Mutating an antibody Fv against a Marinospirillum DUF7352 protein

Our target is a DUF7352 domain-containing protein from Marinospirillum: MKTVHKFRLECGGALNSLKLRKGFRLVHSEYLVTEKAVFVWIEVPLDLSLPEVQLKLRVFRTGEAIPRNFSYLSSAVDGFGPEAYHIYSLEAQDLVMGQVA

Our starting Fv, numbered sequentially along each chain, is: VH: DVQLQESGPSLVKPSQTLSLTCSVTGDSISNQVWSWIRKFPGNRLEYMGYVFDARLPKYNPSLKSRISITRDTSKNQYYLDLNSVTTEDTATYYCANLGSGYWGQGTLVTVSA VL: DIVLTQSPATLSVTPGNSVSLSCRASQSVGERLHWYQQKSHESPRLLIKYASQRMSGIPSRFRGRGRGTRFRLSINSVETEDFGMYFCQQSSSSALTFGGGTKLEIK

In silico complex, binder last:
Amino acid sequence: MKTVHKFRLECGGALNSLKLRKGFRLVHSEYLVTEKAVFVWIEVPLDLSLPEVQLKLRVFRTGEAIPRNFSYLSSAVDGFGPEAYHIYSLEAQDLVMGQVA
Amino acid sequence: DVQLQESGPSLVKPSQTLSLTCSVTGDSISNQVWSWIRKFPGNRLEYMGYVFDARLPKYNPSLKSRISITRDTSKNQYYLDLNSVTTEDTATYYCANLGSGYWGQGTLVTVSA
Amino acid sequence: DIVLTQSPATLSVTPGNSVSLSCRASQSVGERLHWYQQKSHESPRLLIKYASQRMSGIPSRFRGRGRGTRFRLSINSVETEDFGMYFCQQSSSSALTFGGGTKLEIK
């Protein structure tokens, strides 16, 4: 069993941390003009035995520099526009044998 | 003062490609969504698609096999190509930045043998 | 595709009276519903974005309301310059669509 939750993301360089049950999936992102914010809709399992994890998201505008430790997740873009917002997740640094710092 | 101006042929023969240019002045086309819309005889408006700074356009599914929307930021222009036209493609074509409320004046394109 | 049905198709009004134009969506569009005016030989003019947000320079006699599937554009005390076509347009899906229009004409 699953459900969909809606989350507000702060723009302007903020790192947004969402506490989500493992097995979550982002299904939609949108800029809501009345809220002046980017929102994400995330499908989450209803199985309460699953652990929770932290998803860290940052919103970038088109043309902003994006640090290498962020991975693309979704964009809030539509044909009405005029602007677009891009949602990236902060990657956990994996320590791998032989990795050069 | 942002202005959009459509240009291109007013008459196209069936099976040819309809090619239009939108020239934008007063703002850069970078980092914004730029659309093509057409109005058929009888006042029906159809959204055709957009191009965005990621160079990945989105098209109305009914046109996807025939349509291409591209841009050239150095000329501050974006373009419509509609392949394999028929008389049903006769319409007034508009370029627009919908969310900003900027529209070109429109150009009538007639498809006729 | 999301179908937008505008009613009435034609609305005849004496200047000074008020009118209300309807737009119904075949499925919810949230607040992503926009209103345009188009006069003869002109391009569409965006009046109201996101159901209720009047564009700069649009007179306050134009008011938009609605959410979900039912939307209205009100024009209080219609002026002679207001006659023409009015279209609604949704941007909820990637396949943006327009309504069929309402013609506002002098009675």

Every structure and outcome here comes from computational prediction, not from an assay.

We begin with heavy-chain Val33Lys and Leu98Gln. The valine rests against target Gly79 and Gly81 and shares a backbone hydrogen bond with Pro82, while the leucine meets target Phe80. Of the two, the starting baseline and this variant, the better predicted binder is the baseline. The variant has no reliable pose, but polar groups may suit this nonpolar patch poorly.

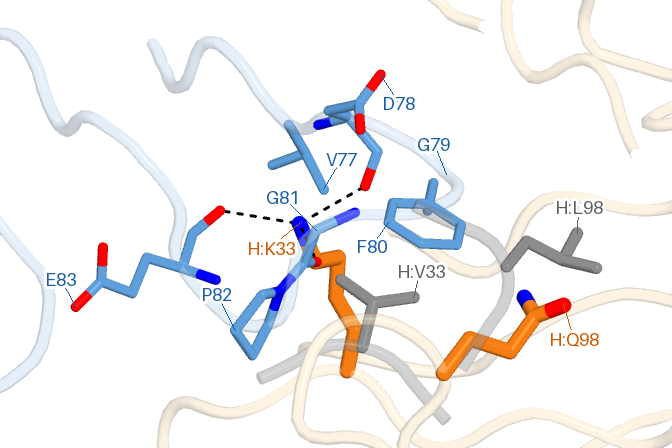
Heavy-chain Val33Lys and Leu98Gln beside target Val77 through Glu83, with old side chains gray, new ones orange and the target blue. Only one of the repeated predictions is pictured each time, with dashes for its possible hydrogen bonds; the text goes by what most predictions agree on, which may be fewer bonds.

Now take heavy-chain Leu98Val, at that same contact with target Phe80. On its own, it appears to disfavor predicted binding. Its placement is uncertain; perhaps the shorter, beta-branched valine fits the ring less well.

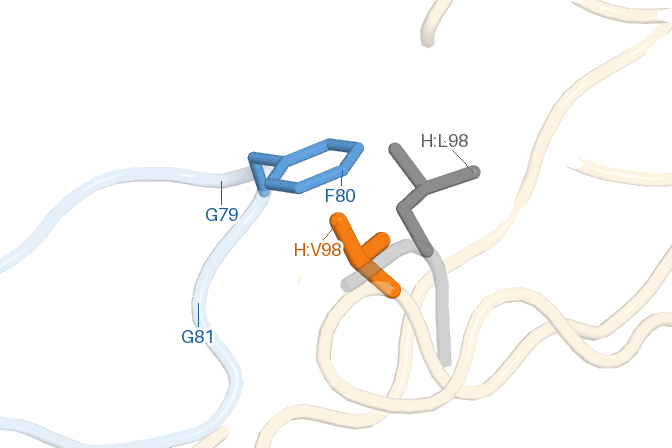
Heavy-chain Leu98Val, overlaid on the baseline pose, near target Gly79, Phe80 and Gly81.

Next, heavy-chain Val33Lys returns with Asn97Val, replacing an asparagine that grazes target Pro82. Compared with the baseline, the pair is predicted to reduce affinity. No dependable pose emerges. Both designs containing this lysine lose, though neither isolates it.

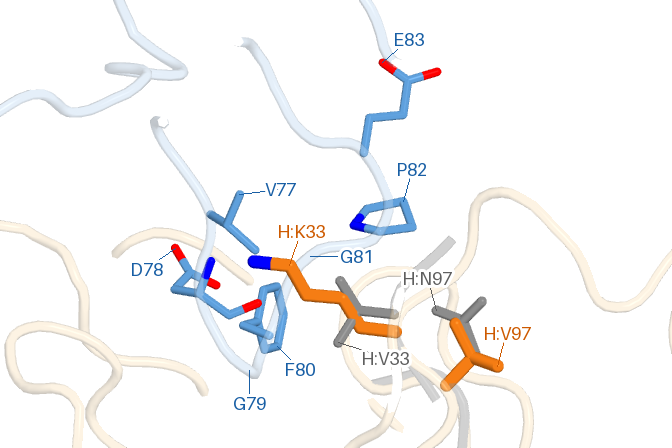
Heavy-chain Val33Lys and Asn97Val, overlaid on the baseline pose, beside target Val77 through Glu83.

Consider heavy-chain Leu56Phe with light-chain Arg32Lys. The leucine has no lasting contact; the arginine lies against target Glu30, forms a salt bridge with it and hydrogen-bonds to the backbone of target Tyr31. Introducing the pair raises predicted affinity, and it becomes the baseline. Lysine keeps only the salt bridge, while phenylalanine brushes target Tyr72 and Ser75. These contacts do not clearly explain the gain.

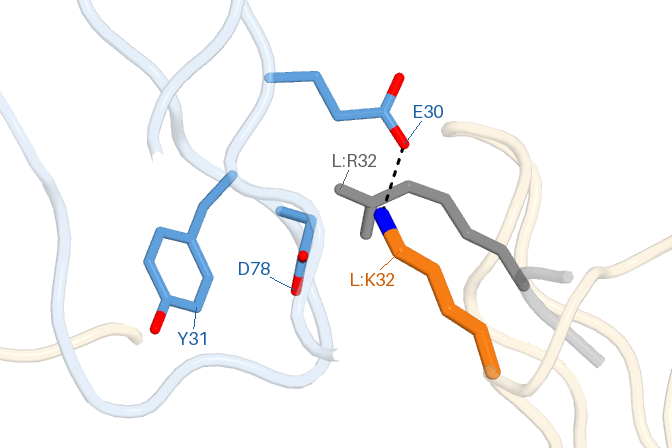
Light-chain Arg32Lys with target Glu30, Tyr31 and Asp78.

Now we combine heavy-chain Phe56Ala, Leu98Phe and Ser100Arg with light-chain Glu31Asn. In order, the old residues brush target Tyr72 and Ser75, press on Phe80, graze Pro82 and meet Thr34. Between baseline and variant, the baseline is by far the better predicted binder. Without a trustworthy pose or separate tests, we cannot divide the blame.

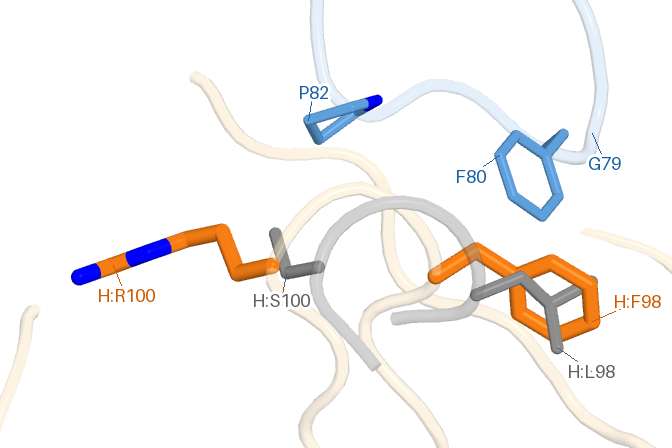
Heavy-chain Leu98Phe and Ser100Arg, overlaid on the baseline pose, near target Gly79, Phe80 and Pro82.

Heavy-chain Tyr50Leu replaces a ring lying across target Val77, Asp78 and Gly79. Taken alone, it appears to weaken modelled binding. The pose is unresolved, but a flat ring plausibly covers this stretch of loop better than a branched chain.

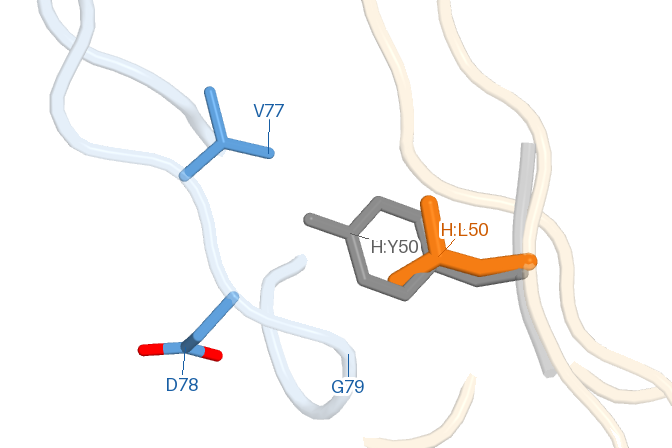
Heavy-chain Tyr50Leu, overlaid on the baseline pose, with target Val77, Asp78 and Gly79.

Heavy-chain Gln32Gly removes a side chain that leans on target Pro82. Relative to the baseline, it is predicted to reduce affinity. Glycine hardly reaches the proline, heavy-chain Val33 loses its backbone hydrogen bond there, and heavy-chain Phe52 trades target Thr62 for Ser75. A more flexible binder loop may be letting its neighbors slip.

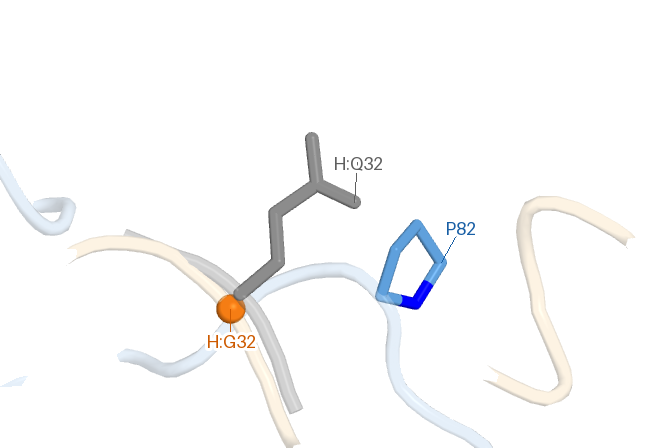
Heavy-chain Gln32Gly beside target Pro82.

We return to the leucine against target Phe80 with heavy-chain Leu98His. Introducing it sharply lowers predicted affinity and leaves no convincing pose. Histidine's polar, rigid ring is probably a poor substitute for leucine's hydrocarbon surface.

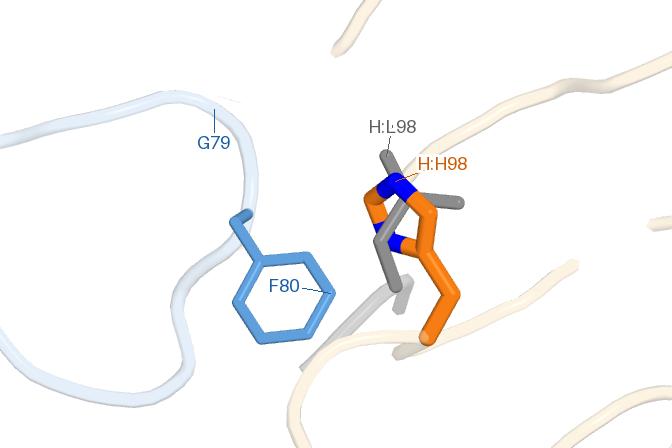
Heavy-chain Leu98His with target Gly79 and Phe80.

Next door, heavy-chain Gly99Asn changes a residue whose backbone hydrogen-bonds to that of target Phe80. Of the two designs, the baseline is expected to bind far better. The variant cannot be placed confidently. Glycine's small size and backbone freedom may ease this close approach.

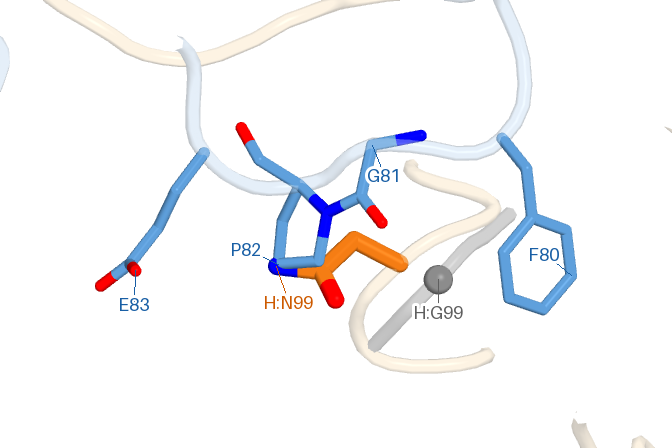
Heavy-chain Gly99Asn, overlaid on the baseline pose, beside target Phe80 through Glu83.

Now heavy-chain Gly99Asn comes with Asn31Tyr, Tyr50Phe and Arg55Tyr on the same chain. Asn31 touches target Thr62, Tyr50 covers target Val77 through Gly79, and Arg55 has no stable partner. Together, the mutations appear to disfavor predicted binding.

The new Tyr31 reaches target Thr62 and Gly63, and Phe50 keeps the old ring's contacts. Asn99 retains the backbone bond and meets target Phe80 through Pro82, but heavy-chain Gln32 loses that proline. So asparagine can be accommodated, possibly at a neighbor's expense.

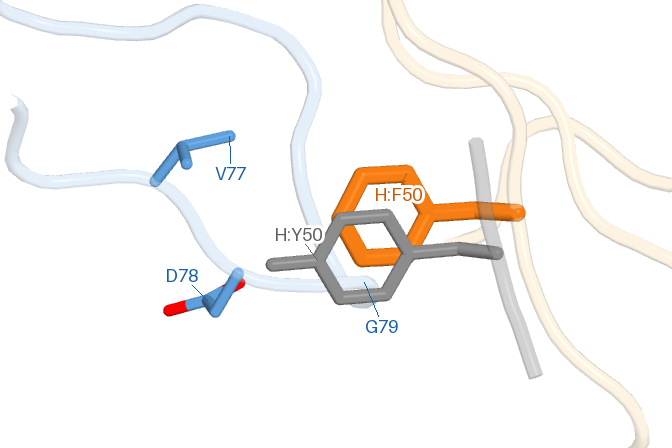
Heavy-chain Tyr50Phe with target Val77, Asp78 and Gly79.

Next come heavy-chain Phe52Tyr and light-chain Leu96Phe. The phenylalanine sits among target Thr62, Val77, Ala84 and His86; the leucine touches target Gly79. Against the baseline, the pair is predicted to reduce affinity.

Tyrosine gains a hydrogen bond to target His86 but leaves Thr62, and the new light-chain ring adds target Phe80. Meanwhile, heavy-chain Gln32 loses its contact with target Pro82, and heavy-chain Val33 and Ser35 lose their hydrogen bonds to the target's backbone. The added bulk may shift the fit around that loop.

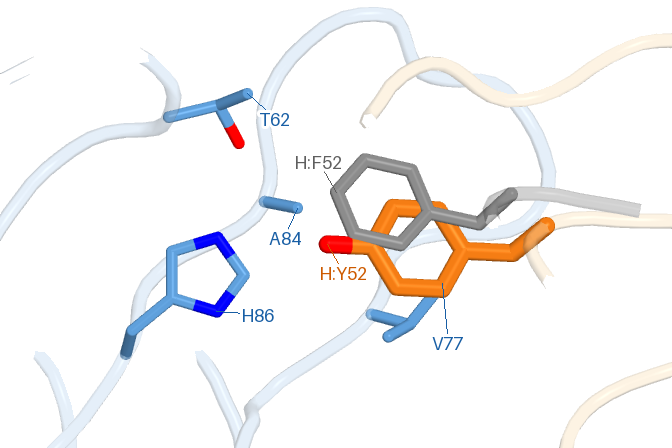
Heavy-chain Phe52Tyr among target Thr62, Val77, Ala84 and His86.

Another design joins heavy-chain Asn31Leu and Ser100Tyr with light-chain His34Val and Gln53Val. The asparagine and histidine contact target Thr62 and Phe80 respectively, while the serine and glutamine skim target Pro82 and Val33. Introducing this set greatly lowers predicted affinity. Losing histidine beside target Phe80 could matter, but there is no reliable pose to tell us.

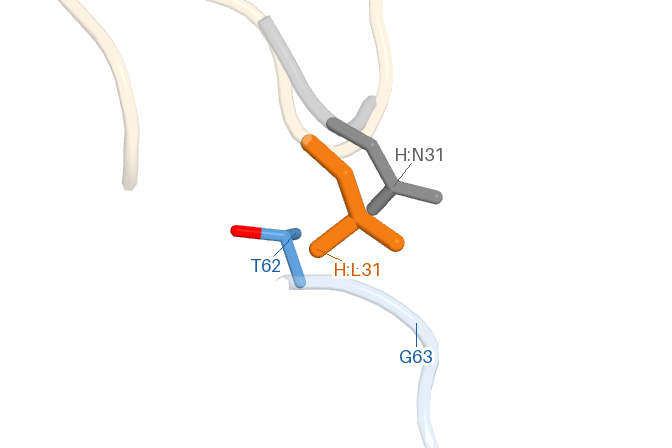
Heavy-chain Asn31Leu, overlaid on the baseline pose, near target Thr62 and Gly63.

Heavy-chain Gly99Ser puts a small side chain at the backbone link to target Phe80. Of baseline and variant, the much better predicted binder is the baseline. The pose is again uncertain. Since even serine is costly, this position seems to prefer having no side chain.

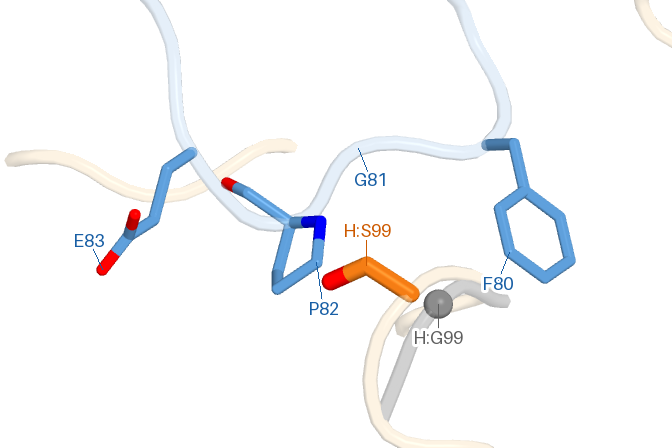
Heavy-chain Gly99Ser, overlaid on the baseline pose, beside target Phe80 through Glu83.

Now take heavy-chain Gln32Ser and Ser100Tyr with light-chain Gln53Met and Leu96Met. The old heavy-chain residues touch target Pro82, the serine only faintly; the light-chain pair skim target Val33 and rest on Gly79. As a group, the mutations appear to favor predicted binding, and all enter the baseline.

Ser32 hydrogen-bonds to the backbone of target Pro82, and Tyr100 lies against that proline. Met53 settles on target Val33 and Met96 spans target Gly79 and Phe80, although heavy-chain Val33 lets go of target Gly81. Fuller nonpolar coverage may explain the gain, but no single mutation earns the credit. Notice that Ser100Tyr also belongs to a design that loses badly.

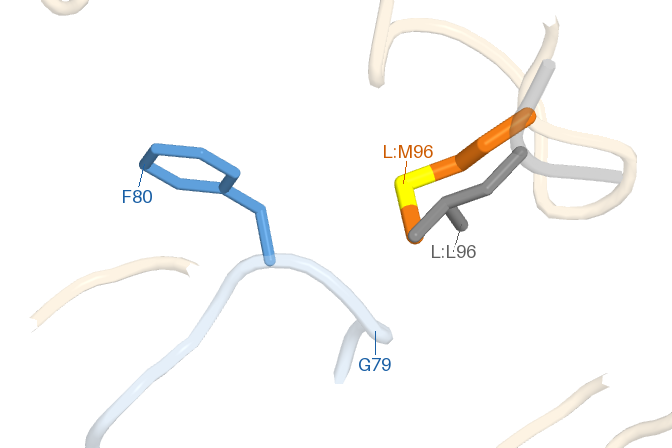
Light-chain Leu96Met with target Gly79 and Phe80.

We next combine heavy-chain Ser30Leu, Phe52Glu and Leu98Pro with light-chain Lys49Arg. The serine grazes target Thr62, the phenylalanine contacts target Thr62, Val77, Ala84 and His86, and the leucine and framework lysine adjoin target Phe80. Compared with the baseline, this design is predicted to reduce affinity.

Leu30 still only grazes the target, while Pro98 and Arg49 keep target Phe80. Glu52 hydrogen-bonds to target Thr62 but gives up Val77 and His86. Heavy-chain Asp53 gains target Thr62, and heavy-chain Tyr100 hydrogen-bonds to target Glu83. These additions may not repay the lost aromatic packing.

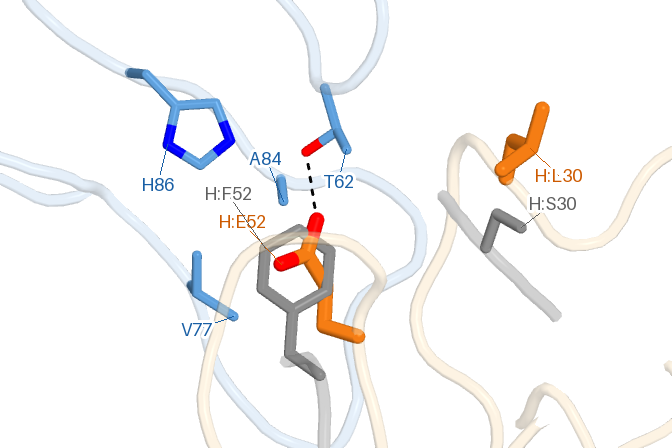
Heavy-chain Phe52Glu and Ser30Leu with target Thr62, Val77, Ala84 and His86.

Heavy-chain Pro57Thr changes a CDR-H2 residue with no persistent target contact. Introducing it raises predicted affinity, so we keep it. Threonine makes no lasting contact either, so direct interactions offer no explanation. Removing proline's constraint may help neighboring residues settle.

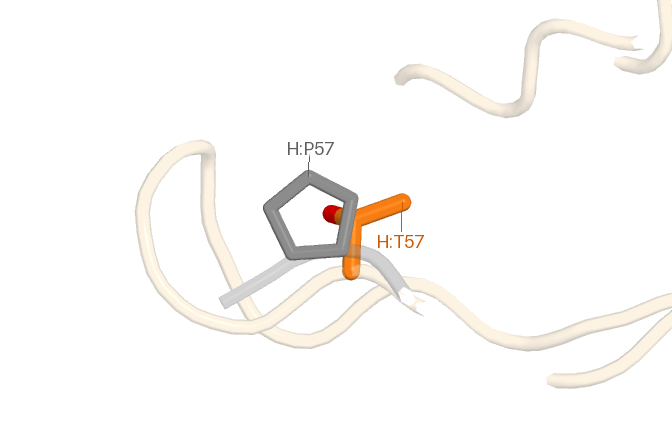
Heavy-chain Pro57Thr, with no target residue close enough to show.

That gives us the best design overall, predicted to bind far better than the start, with moderate confidence in its modelled interface. It carries heavy-chain Gln32Ser, Leu56Phe, Pro57Thr and Ser100Tyr, and light-chain Arg32Lys, Gln53Met and Leu96Met.

Its sequence is: VH: DVQLQESGPSLVKPSQTLSLTCSVTGDSISNSVWSWIRKFPGNRLEYMGYVFDARFTKYNPSLKSRISITRDTSKNQYYLDLNSVTTEDTATYYCANLGYGYWGQGTLVTVSA VL: DIVLTQSPATLSVTPGNSVSLSCRASQSVGEKLHWYQQKSHESPRLLIKYASMRMSGIPSRFRGRGRGTRFRLSINSVETEDFGMYFCQQSSSSAMTFGGGTKLEIK

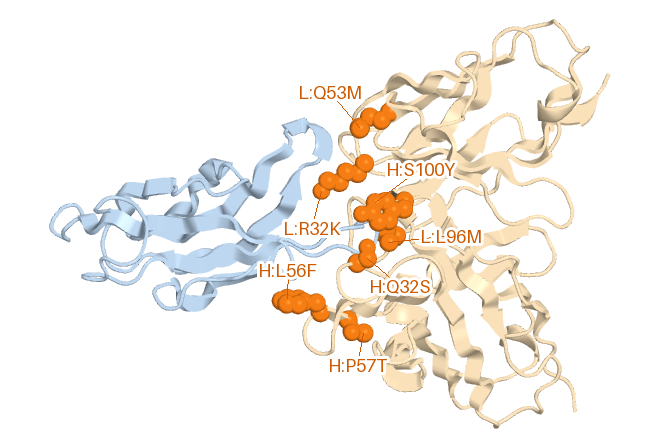
The final complex, with the target pale blue, the binder pale orange and side chains that differ from the start as orange spheres.

So what does this target want? The predictions favor a close fit around its loop from Val77 to Pro82. Target Phe80 is surrounded by heavy-chain Leu98 and light-chain His34, Lys49, Tyr50, Ser91 and Met96, while heavy-chain Gly99 bonds to its backbone. Target Pro82 takes hydrogen bonds from heavy-chain Ser32 and the Val33 backbone, with the Tyr100 ring alongside.

They also favor aromatic rings at heavy-chain 50 and 52, a positive charge at light-chain 32 for target Glu30 and, more tentatively, a nonpolar light-chain 53 against target Val33. In the best design, with threonine at heavy-chain 57, the neighboring Arg55 hydrogen-bonds to target Tyr72 and the Phe56 ring rests on target Ser75 and Val77.

The clearest warnings come from single heavy-chain mutations: avoid replacing Gly99 or Leu98, removing the ring at 50, or putting glycine at 32. Charges at heavy-chain 33 and 52 are suspect too, though tested only in combination. Throughout, the predictions favor adding contacts around the central loop while preserving the packing already there.